Mutating a nanobody against a Pseudomonas peptidase S1 domain-containing protein

Target, a Pseudomonas peptidase S1 domain-containing protein: MKKVLSFLVVGLLAANGAHASSHVGQCVFPKTKTLPNGNLSFVRAIDISDQPSPEAAIKPLVSMETYQISAEENGFIRLVTVPDYSLTDPQATAGKIVGWGKFRDFDVQAPRNCN

Starting nanobody, numbered sequentially along the chain: QVQLQESGGGLVQPGGSLRLSCAASGFTVNKHFMSWVRQAPGEGREWVSYIMGGSGLTYYARSVKGRFTIARDNVKNTLYLLMDSLKSDDTAVYYCARKDPGSTGVVMKLHWGQGTQVTVSS

Computed backbone of the complex, before any changes:
Amino acid sequence: MKKVLSFLVVGLLAANGAHASSHVGQCVFPKTKTLPNGNLSFVRAIDISDQPSPEAAIKPLVSMETYQISAEENGFIRLVTVPDYSLTDPQATAGKIVGWGKFRDFDVQAPRNCN
Amino acid sequence: QVQLQESGGGLVQPGGSLRLSCAASGFTVNKHFMSWVRQAPGEGREWVSYIMGGSGLTYYARSVKGRFTIARDNVKNTLYLLMDSLKSDDTAVYYCARKDPGSTGVVMKLHWGQGTQVTVSS
């Protein structure tokens, strides 16, 4: 009879990004600048990646919107769309995973509740 | 018809306070991205602050953070900018703006008010 090993206590990975949850659930907006005509644009192009690493970039961010942080790792934040209250159905475009962006390309909004 | 009407500007001494108002009609302020943008003499427009529709999330330009407060009053359908500790560098025309609902690209188009003059001078 083979004995079943008891589980190792999986220590909660407060990974070295132990502050990963310090921004999770908060909302961010891309860093913006004002154009001469008064409209807003990104300060710089923002790469979206499928992993929290610089070499995993797959596409540019193409929407200047609020995003919620669903995860944070290695200076990257995973962006999720939030309700848009200008729509008849605010939830129609909410909850979609966009991908990972560099935290430094975004500004944290206040207060902390995205909704 | 969407309209934005700013008021509350004026002449104030350094260290003084003002409250700007933006009365809105044709839409519900509470449901839309709203912003204050200013233009100093001889300069381009500088984004000051915004408030998100629904959630009311806010952000401030570094130059005004801690001194200015954006707020809204859903009953009066009005956006406010409360300005404290005013400096001469705050002298500008202040515009209320709303995100154009069709604006979804890397450029956010704004619908503007007429502006109100703020002058900070001794």

Every structure and binding outcome here comes from computation rather than measurement.

Q: The binder's Gly105, in CDR3, forms a backbone-to-backbone hydrogen bond with target Met64. Is G105H bad news for binding?

A: Yes, predicted binding suffers badly, and the candidate has no reliable bound pose. A histidine ring may not fit where the two backbones meet. The starting design remains the parent, the best design so far and the one that receives the next mutation.

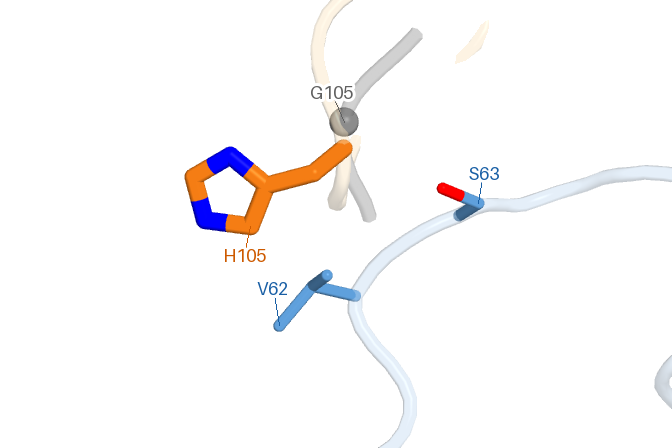
G105H near target Val62 and Ser63, with the old residue in gray, the new side chain in orange and target residues in blue. Only one of the repeated predictions is pictured each time, with dashes for its possible hydrogen bonds; only those that persist from model to model count as bonds in the text.

Q: In CDR3, Leu110 rests against target Leu40, and its backbone hydrogen-bonds to target Asn39. Any binding penalty from L110A?

A: Yes, a large predicted penalty, with no convincing complex. Alanine can offer the same backbone bond, so the likely loss is the hydrophobic contact between the leucines. The parent keeps Leu110.

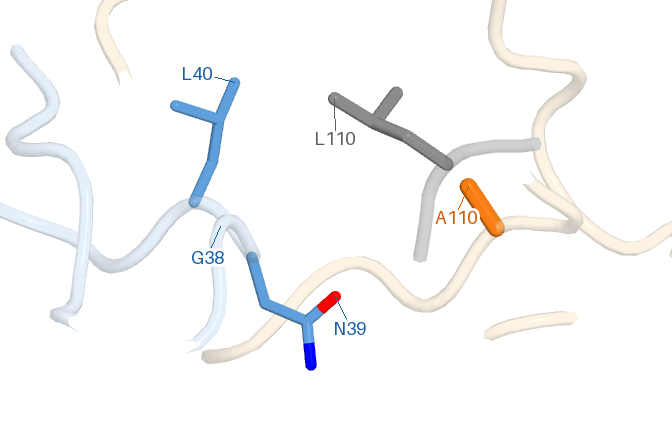
L110A beside target Gly38, Asn39 and Leu40.

Q: Lys31, in CDR1, only grazes target Tyr85 and Ser86. True or false: the K31W candidate would outperform the parent in binding the target.

A: False, the two are predicted to roughly tie. Tryptophan does lie against target Tyr85, but an added contact need not bring a net gain. The mutation is not kept.

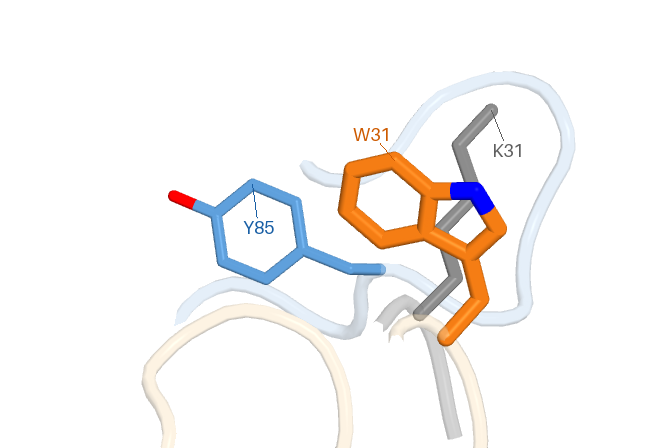
K31W next to target Tyr85.

Q: Val106, in CDR3, nestles against target Phe42 and Val62. Would swapping the parent for the V106Y candidate improve our hit?

A: No, it is a major predicted setback, and the binder can no longer be placed with confidence. This hydrophobic patch probably suits compact valine better than a long ring with a polar tip. Valine stays.

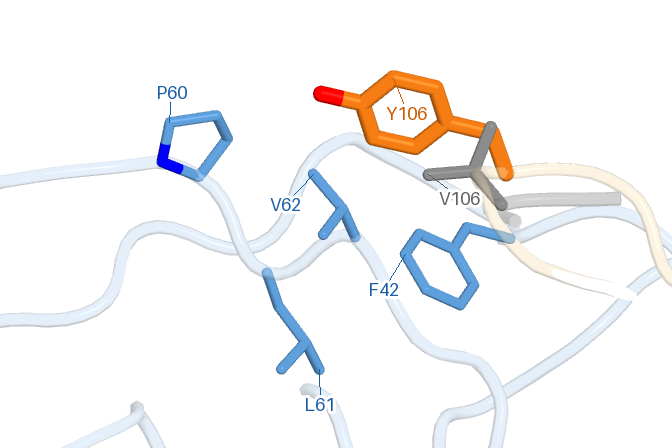
V106Y among target Phe42, Pro60, Leu61 and Val62.

Q: G105T puts a small, branched side chain on the CDR3 glycine that pairs with the backbone of target Met64. Does it hurt or help binding?

A: It hurts predicted binding severely and is dropped. No dependable pose emerges. Threonine is smaller than histidine, which suggests that the trouble goes beyond fitting a ring.

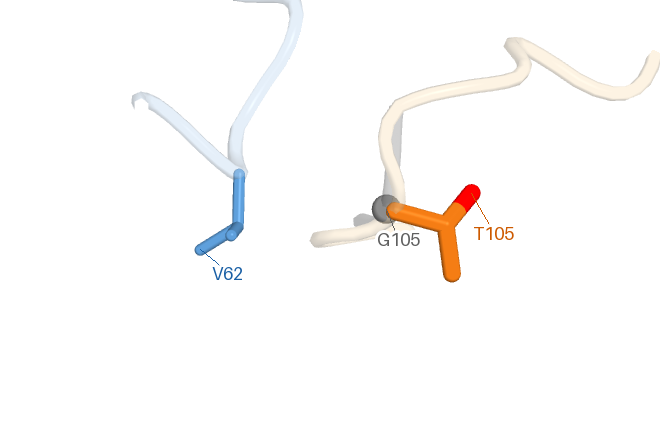
G105T beside target Val62.

Q: G105F places a hydrophobic ring at that same binder position, opposite target Met64. Is this bad news for binding?

A: Yes, modelled binding falls steeply, and the pose is uncertain. Target Val62 and Met64 might look like good nonpolar partners, but hydrophobicity presumably cannot help without room for the side chain. The parent stands.

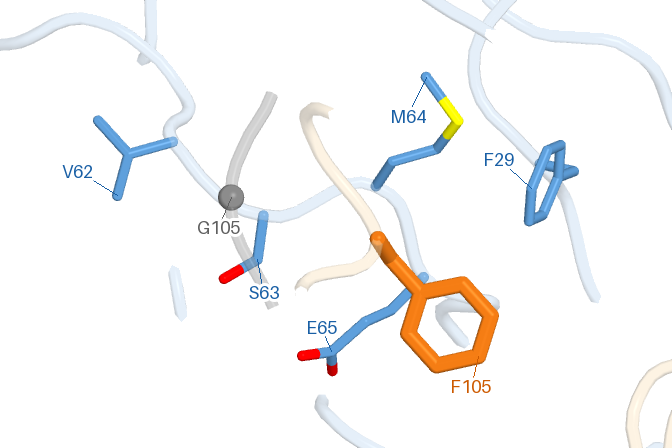
G105F laid onto the parent's pose, with target Phe29, Val62, Ser63, Met64 and Glu65.

Q: Met52, in CDR2, lightly brushes target Thr66 and Gln109. Any binding penalty from M52S?

A: Yes, a predicted penalty, so methionine stays. Serine makes no consistent contact with the target. The longer, flexible methionine may fill useful space or support neighbouring binder residues, even though its own contacts look marginal.

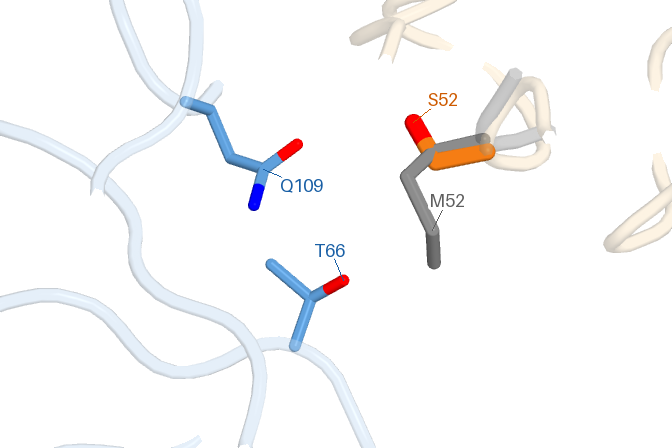
M52S with target Thr66 and Gln109.

Q: The binder's Leu110 sits against target Leu40 and bonds through its backbone to target Asn39. True or false: the L110Y candidate would outperform the parent.

A: False, it is predicted to underperform by a wide margin and is discarded. It yields no trustworthy pose. Since both smaller alanine and larger tyrosine fare badly, the site seems to need something of leucine's size and shape.

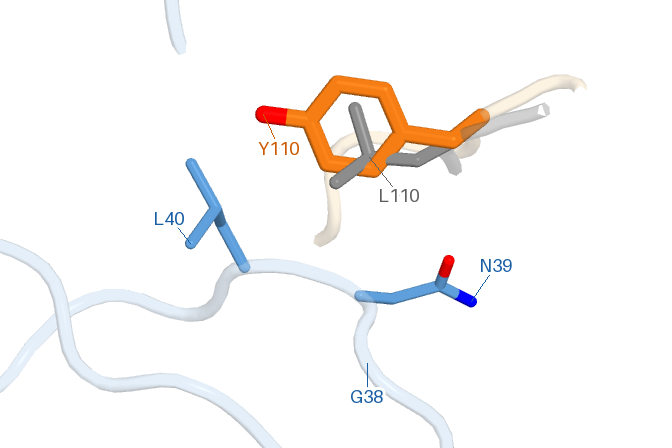
L110Y beside target Gly38, Asn39 and Leu40.

Q: M52W enlarges the CDR2 methionine that skims target Thr66 and Gln109. Would swapping the parent for this candidate improve our hit?

A: No, the prediction is a large setback, with no well-defined complex. Rigid tryptophan may overfill a space that serine underfills, while methionine can bend to fit. The parent is unchanged.

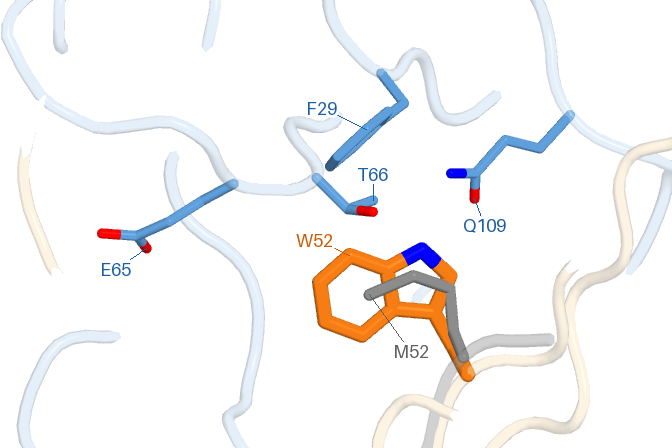
M52W among target Phe29, Glu65, Thr66 and Gln109.

Q: K31R and G102R arrive together. Lys31 in CDR1 grazes target Tyr85 and Ser86, while Gly102 in CDR3 has no lasting target contact. Say whether the pair hurts or helps binding.

A: It helps predicted binding, and this candidate becomes the parent. Arg31 hydrogen-bonds to the backbone of target Tyr85 and Leu87, whereas Arg102 finds no steady partner. Arginine's broad, hydrogen-donating tip suits backbone carbonyls, which could explain the gain, but this candidate alone cannot divide the credit between the mutations.

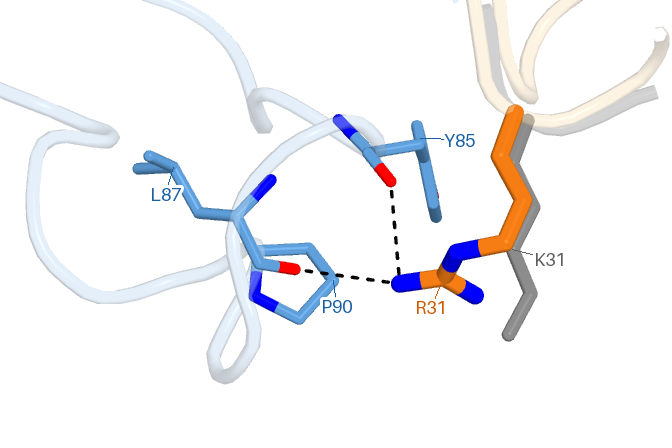
K31R with target Tyr85, Leu87 and Pro90.

Q: In the new parent, Gly105 still bonds to the backbone of target Met64. Is G105D, which adds a short acidic side chain, bad news for binding?

A: Yes, expected binding suffers greatly, and no credible pose is found. Burying a charge could be costly, but neutral replacements do badly too, so crowding or backbone strain is the likelier shared cause. Glycine stays.

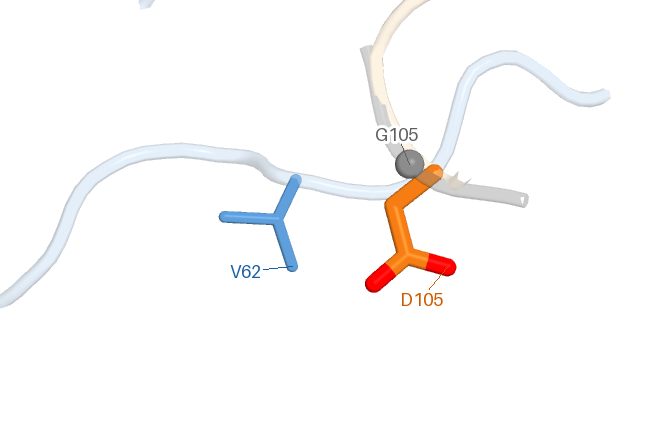
G105D beside target Val62.

Q: Gly53, in CDR2, makes only glancing contact with target Tyr85. Any binding penalty from G53P?

A: None; it is a predicted bonus, and the mutation is carried forward. Pro53 presses against target Tyr85 and Ser86, and binder Ser55 also meets that tyrosine. Binder Arg31 loses its bond to target Tyr85, and binder Val107 loses contact with target Leu35. Proline probably outweighs these losses by supplying a small nonpolar surface and stiffening the loop.

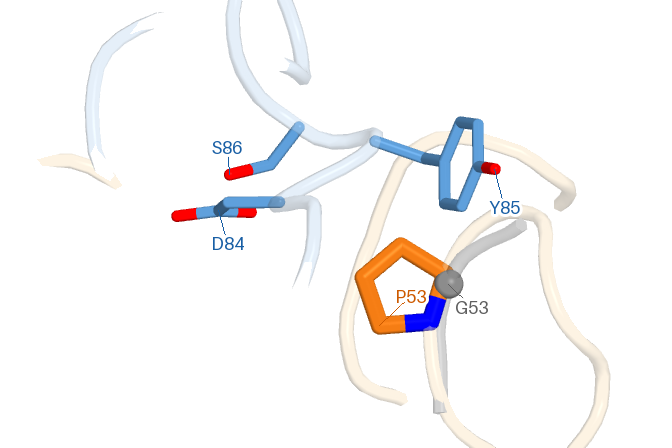
G53P with target Asp84, Tyr85 and Ser86.

Q: Tyr59, in CDR2, leans on target Asp107 and hydrogen-bonds to it. True or false: the Y59F candidate, lacking the hydroxyl, would outperform the parent.

A: False, their computed binding is about equal, so tyrosine stays. Phe59 contacts target Val28, Phe29, Asp107, Val108 and Gln109. The hydrogen bond to Asp107 is gone, as is one from binder Tyr50 to target Gln109. Broader packing may roughly repay the lost bonds.

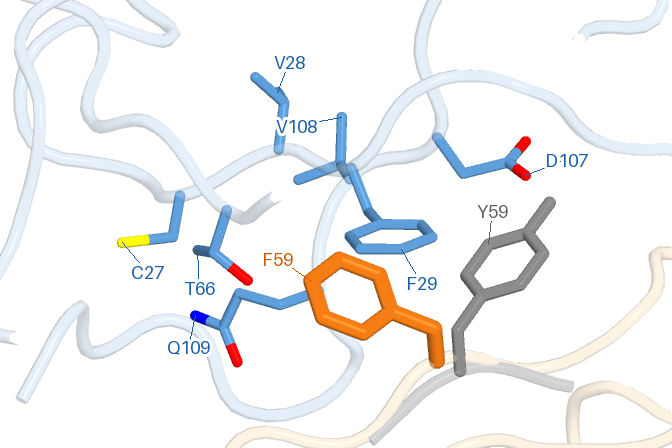
Y59F among target Cys27, Val28, Phe29, Thr66, Asp107, Val108 and Gln109.

Q: The parent's Arg31 hydrogen-bonds to the backbone of target Leu87. R31K restores the original CDR1 lysine while leaving binder Arg102 in place. Would the swap improve our hit?

A: No, it is a predicted setback. Lysine again only brushes target Tyr85 and Ser86. This isolates a contribution from Arg31, which is kept. Both residues are positive, so arginine's reach and bonding geometry probably make the difference.

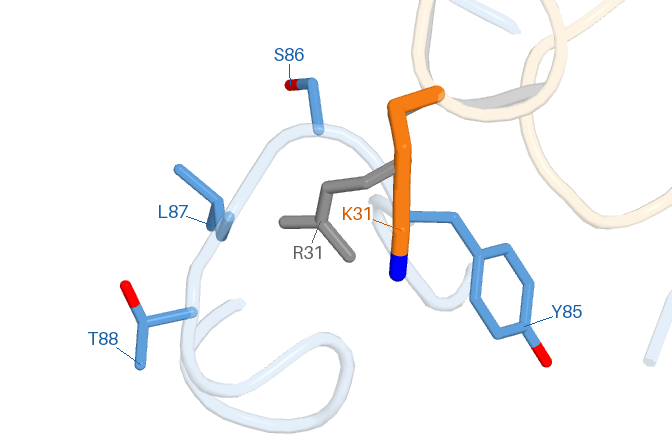
R31K with target Tyr85, Ser86, Leu87 and Thr88.

Q: G105S adds a very small polar side chain where CDR3 pairs with the backbone of target Met64. Say whether it hurts or helps binding.

A: It hurts heavily in the prediction, leaving the pose unresolved. Serine thus behaves like histidine, threonine, phenylalanine and aspartate. The position probably needs either the close approach or the unusual backbone angles that glycine allows, and the parent keeps it.

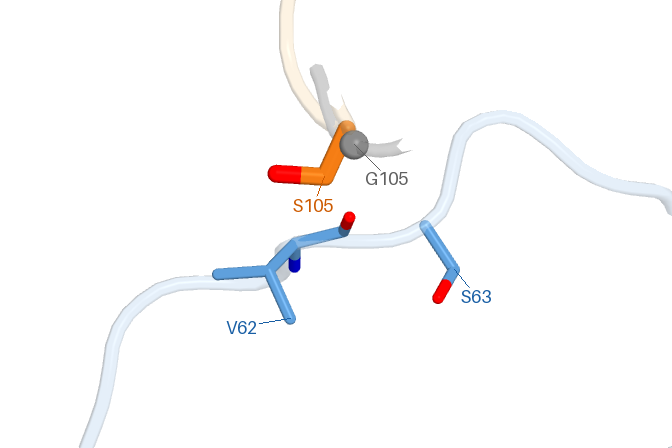
G105S near target Val62 and Ser63.

Q: Y59K puts a positive charge in place of the CDR2 tyrosine that touches and hydrogen-bonds to target Asp107. Is that bad news for binding?

A: Yes, predicted binding suffers, and the mutation is dropped. Lys59 lies against target Asp107 and forms a salt bridge with it, while binder Arg31 and Trp47 gain contacts with target Tyr85 and Thr34, respectively. However, binder Thr58 loses its backbone bond to target Ala110, and binder Pro53 and Ser55 lose their respective packing against target Ser86 and Tyr85. The charge pair may come at the price of a less well seated CDR2.

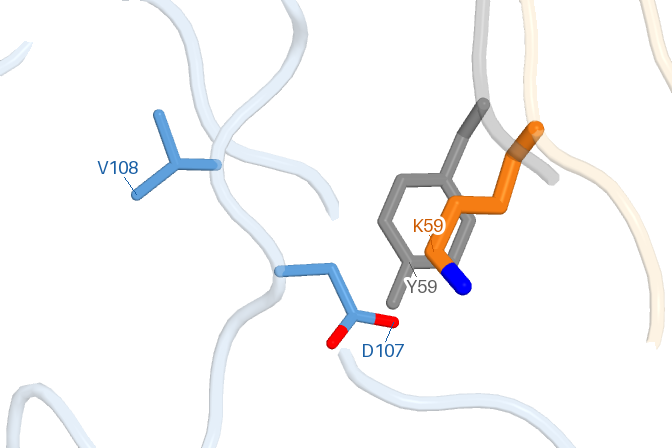
Y59K beside target Asp107 and Val108.

Q: Gly56, in CDR2, just reaches target Ala110. Any binding penalty from G56S?

A: None; modelled binding improves, and this candidate becomes the parent. Ser56 makes only faint contact with target Ala110, Pro111 and Asn115, while binder Ser55 no longer rests on target Tyr85. These contacts do not clearly explain the gain.

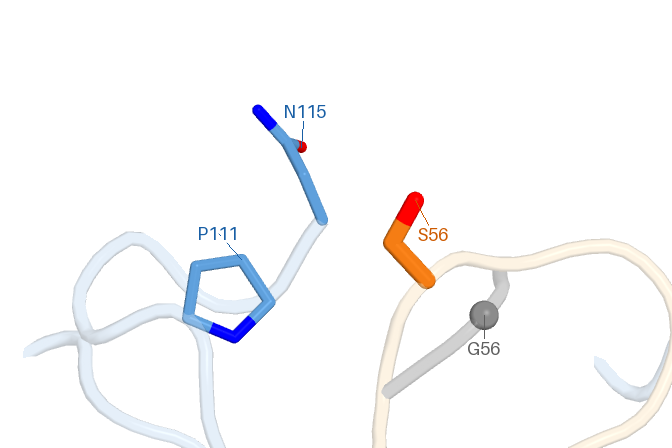
G56S with target Pro111 and Asn115.

Q: The parent's Tyr59 still touches and hydrogen-bonds to target Asp107. True or false: the Y59N candidate, with a short neutral amide there, would outperform the parent.

A: True, it is predicted to bind better, and the mutation is kept. Asn59 hydrogen-bonds to the backbone of target Val108 and both bonds to and rests against target Gln109. In the binder's framework, Trp47 gains packing against target Thr32 and Lys33. A compact hydrogen-bonding group may let this face settle more closely than tyrosine, phenylalanine or lysine does.

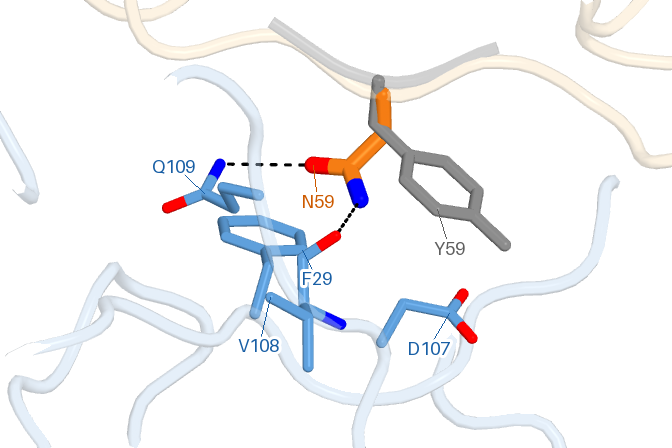
Y59N among target Phe29, Asp107, Val108 and Gln109.

The best design overall carries K31R, G53P, G56S, Y59N and G102R. It is predicted to bind far better than the starting nanobody, with a confidently modelled interface.

Final sequence: QVQLQESGGGLVQPGGSLRLSCAASGFTVNRHFMSWVRQAPGEGREWVSYIMPGSSLTNYARSVKGRFTIARDNVKNTLYLLMDSLKSDDTAVYYCARKDPRSTGVVMKLHWGQGTQVTVSS

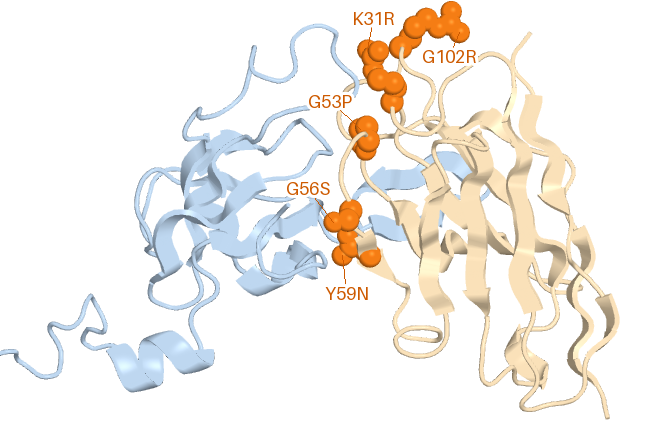
The whole final complex, with the target in pale blue, the binder in pale orange and the side chains that differ from the start as orange spheres.

Against this target, the predictions favor preserving the CDR3 stretch in which binder Gly105, Met108 and Leu110 hydrogen-bond through their backbones to target Met64, Leu40 and Asn39, respectively. They call for glycine at binder position 105, compact valine at 106 against target Phe42 and Val62, and leucine at 110 against target Leu40. Binder Phe33, Trp47 and Met108 also gather around that target leucine, binder Leu57 lies against target Cys27 and Cys114, and binder Thr58 pairs with the backbone of target Ala110, though no candidate tests these positions.

In CDR1 and CDR2, the predictions favor arginine at 31 to reach the backbone of the target's Tyr85 loop, proline at 53 to lie against the same loop, and asparagine at 59 to bond with target Val108 and Gln109. They also favor flexible methionine at 52 and small, polar serine at 56. In the final model, the former meets target Phe29 and the latter bonds to the backbone of target Asn115. Binder Arg102 comes along with no demonstrated benefit of its own.

The predictions argue against adding a side chain at binder position 105, placing large aromatic rings at 52, 106 or 110, trimming 52 or 110 to a small residue, and choosing lysine at 59 merely because the target offers an aspartate nearby.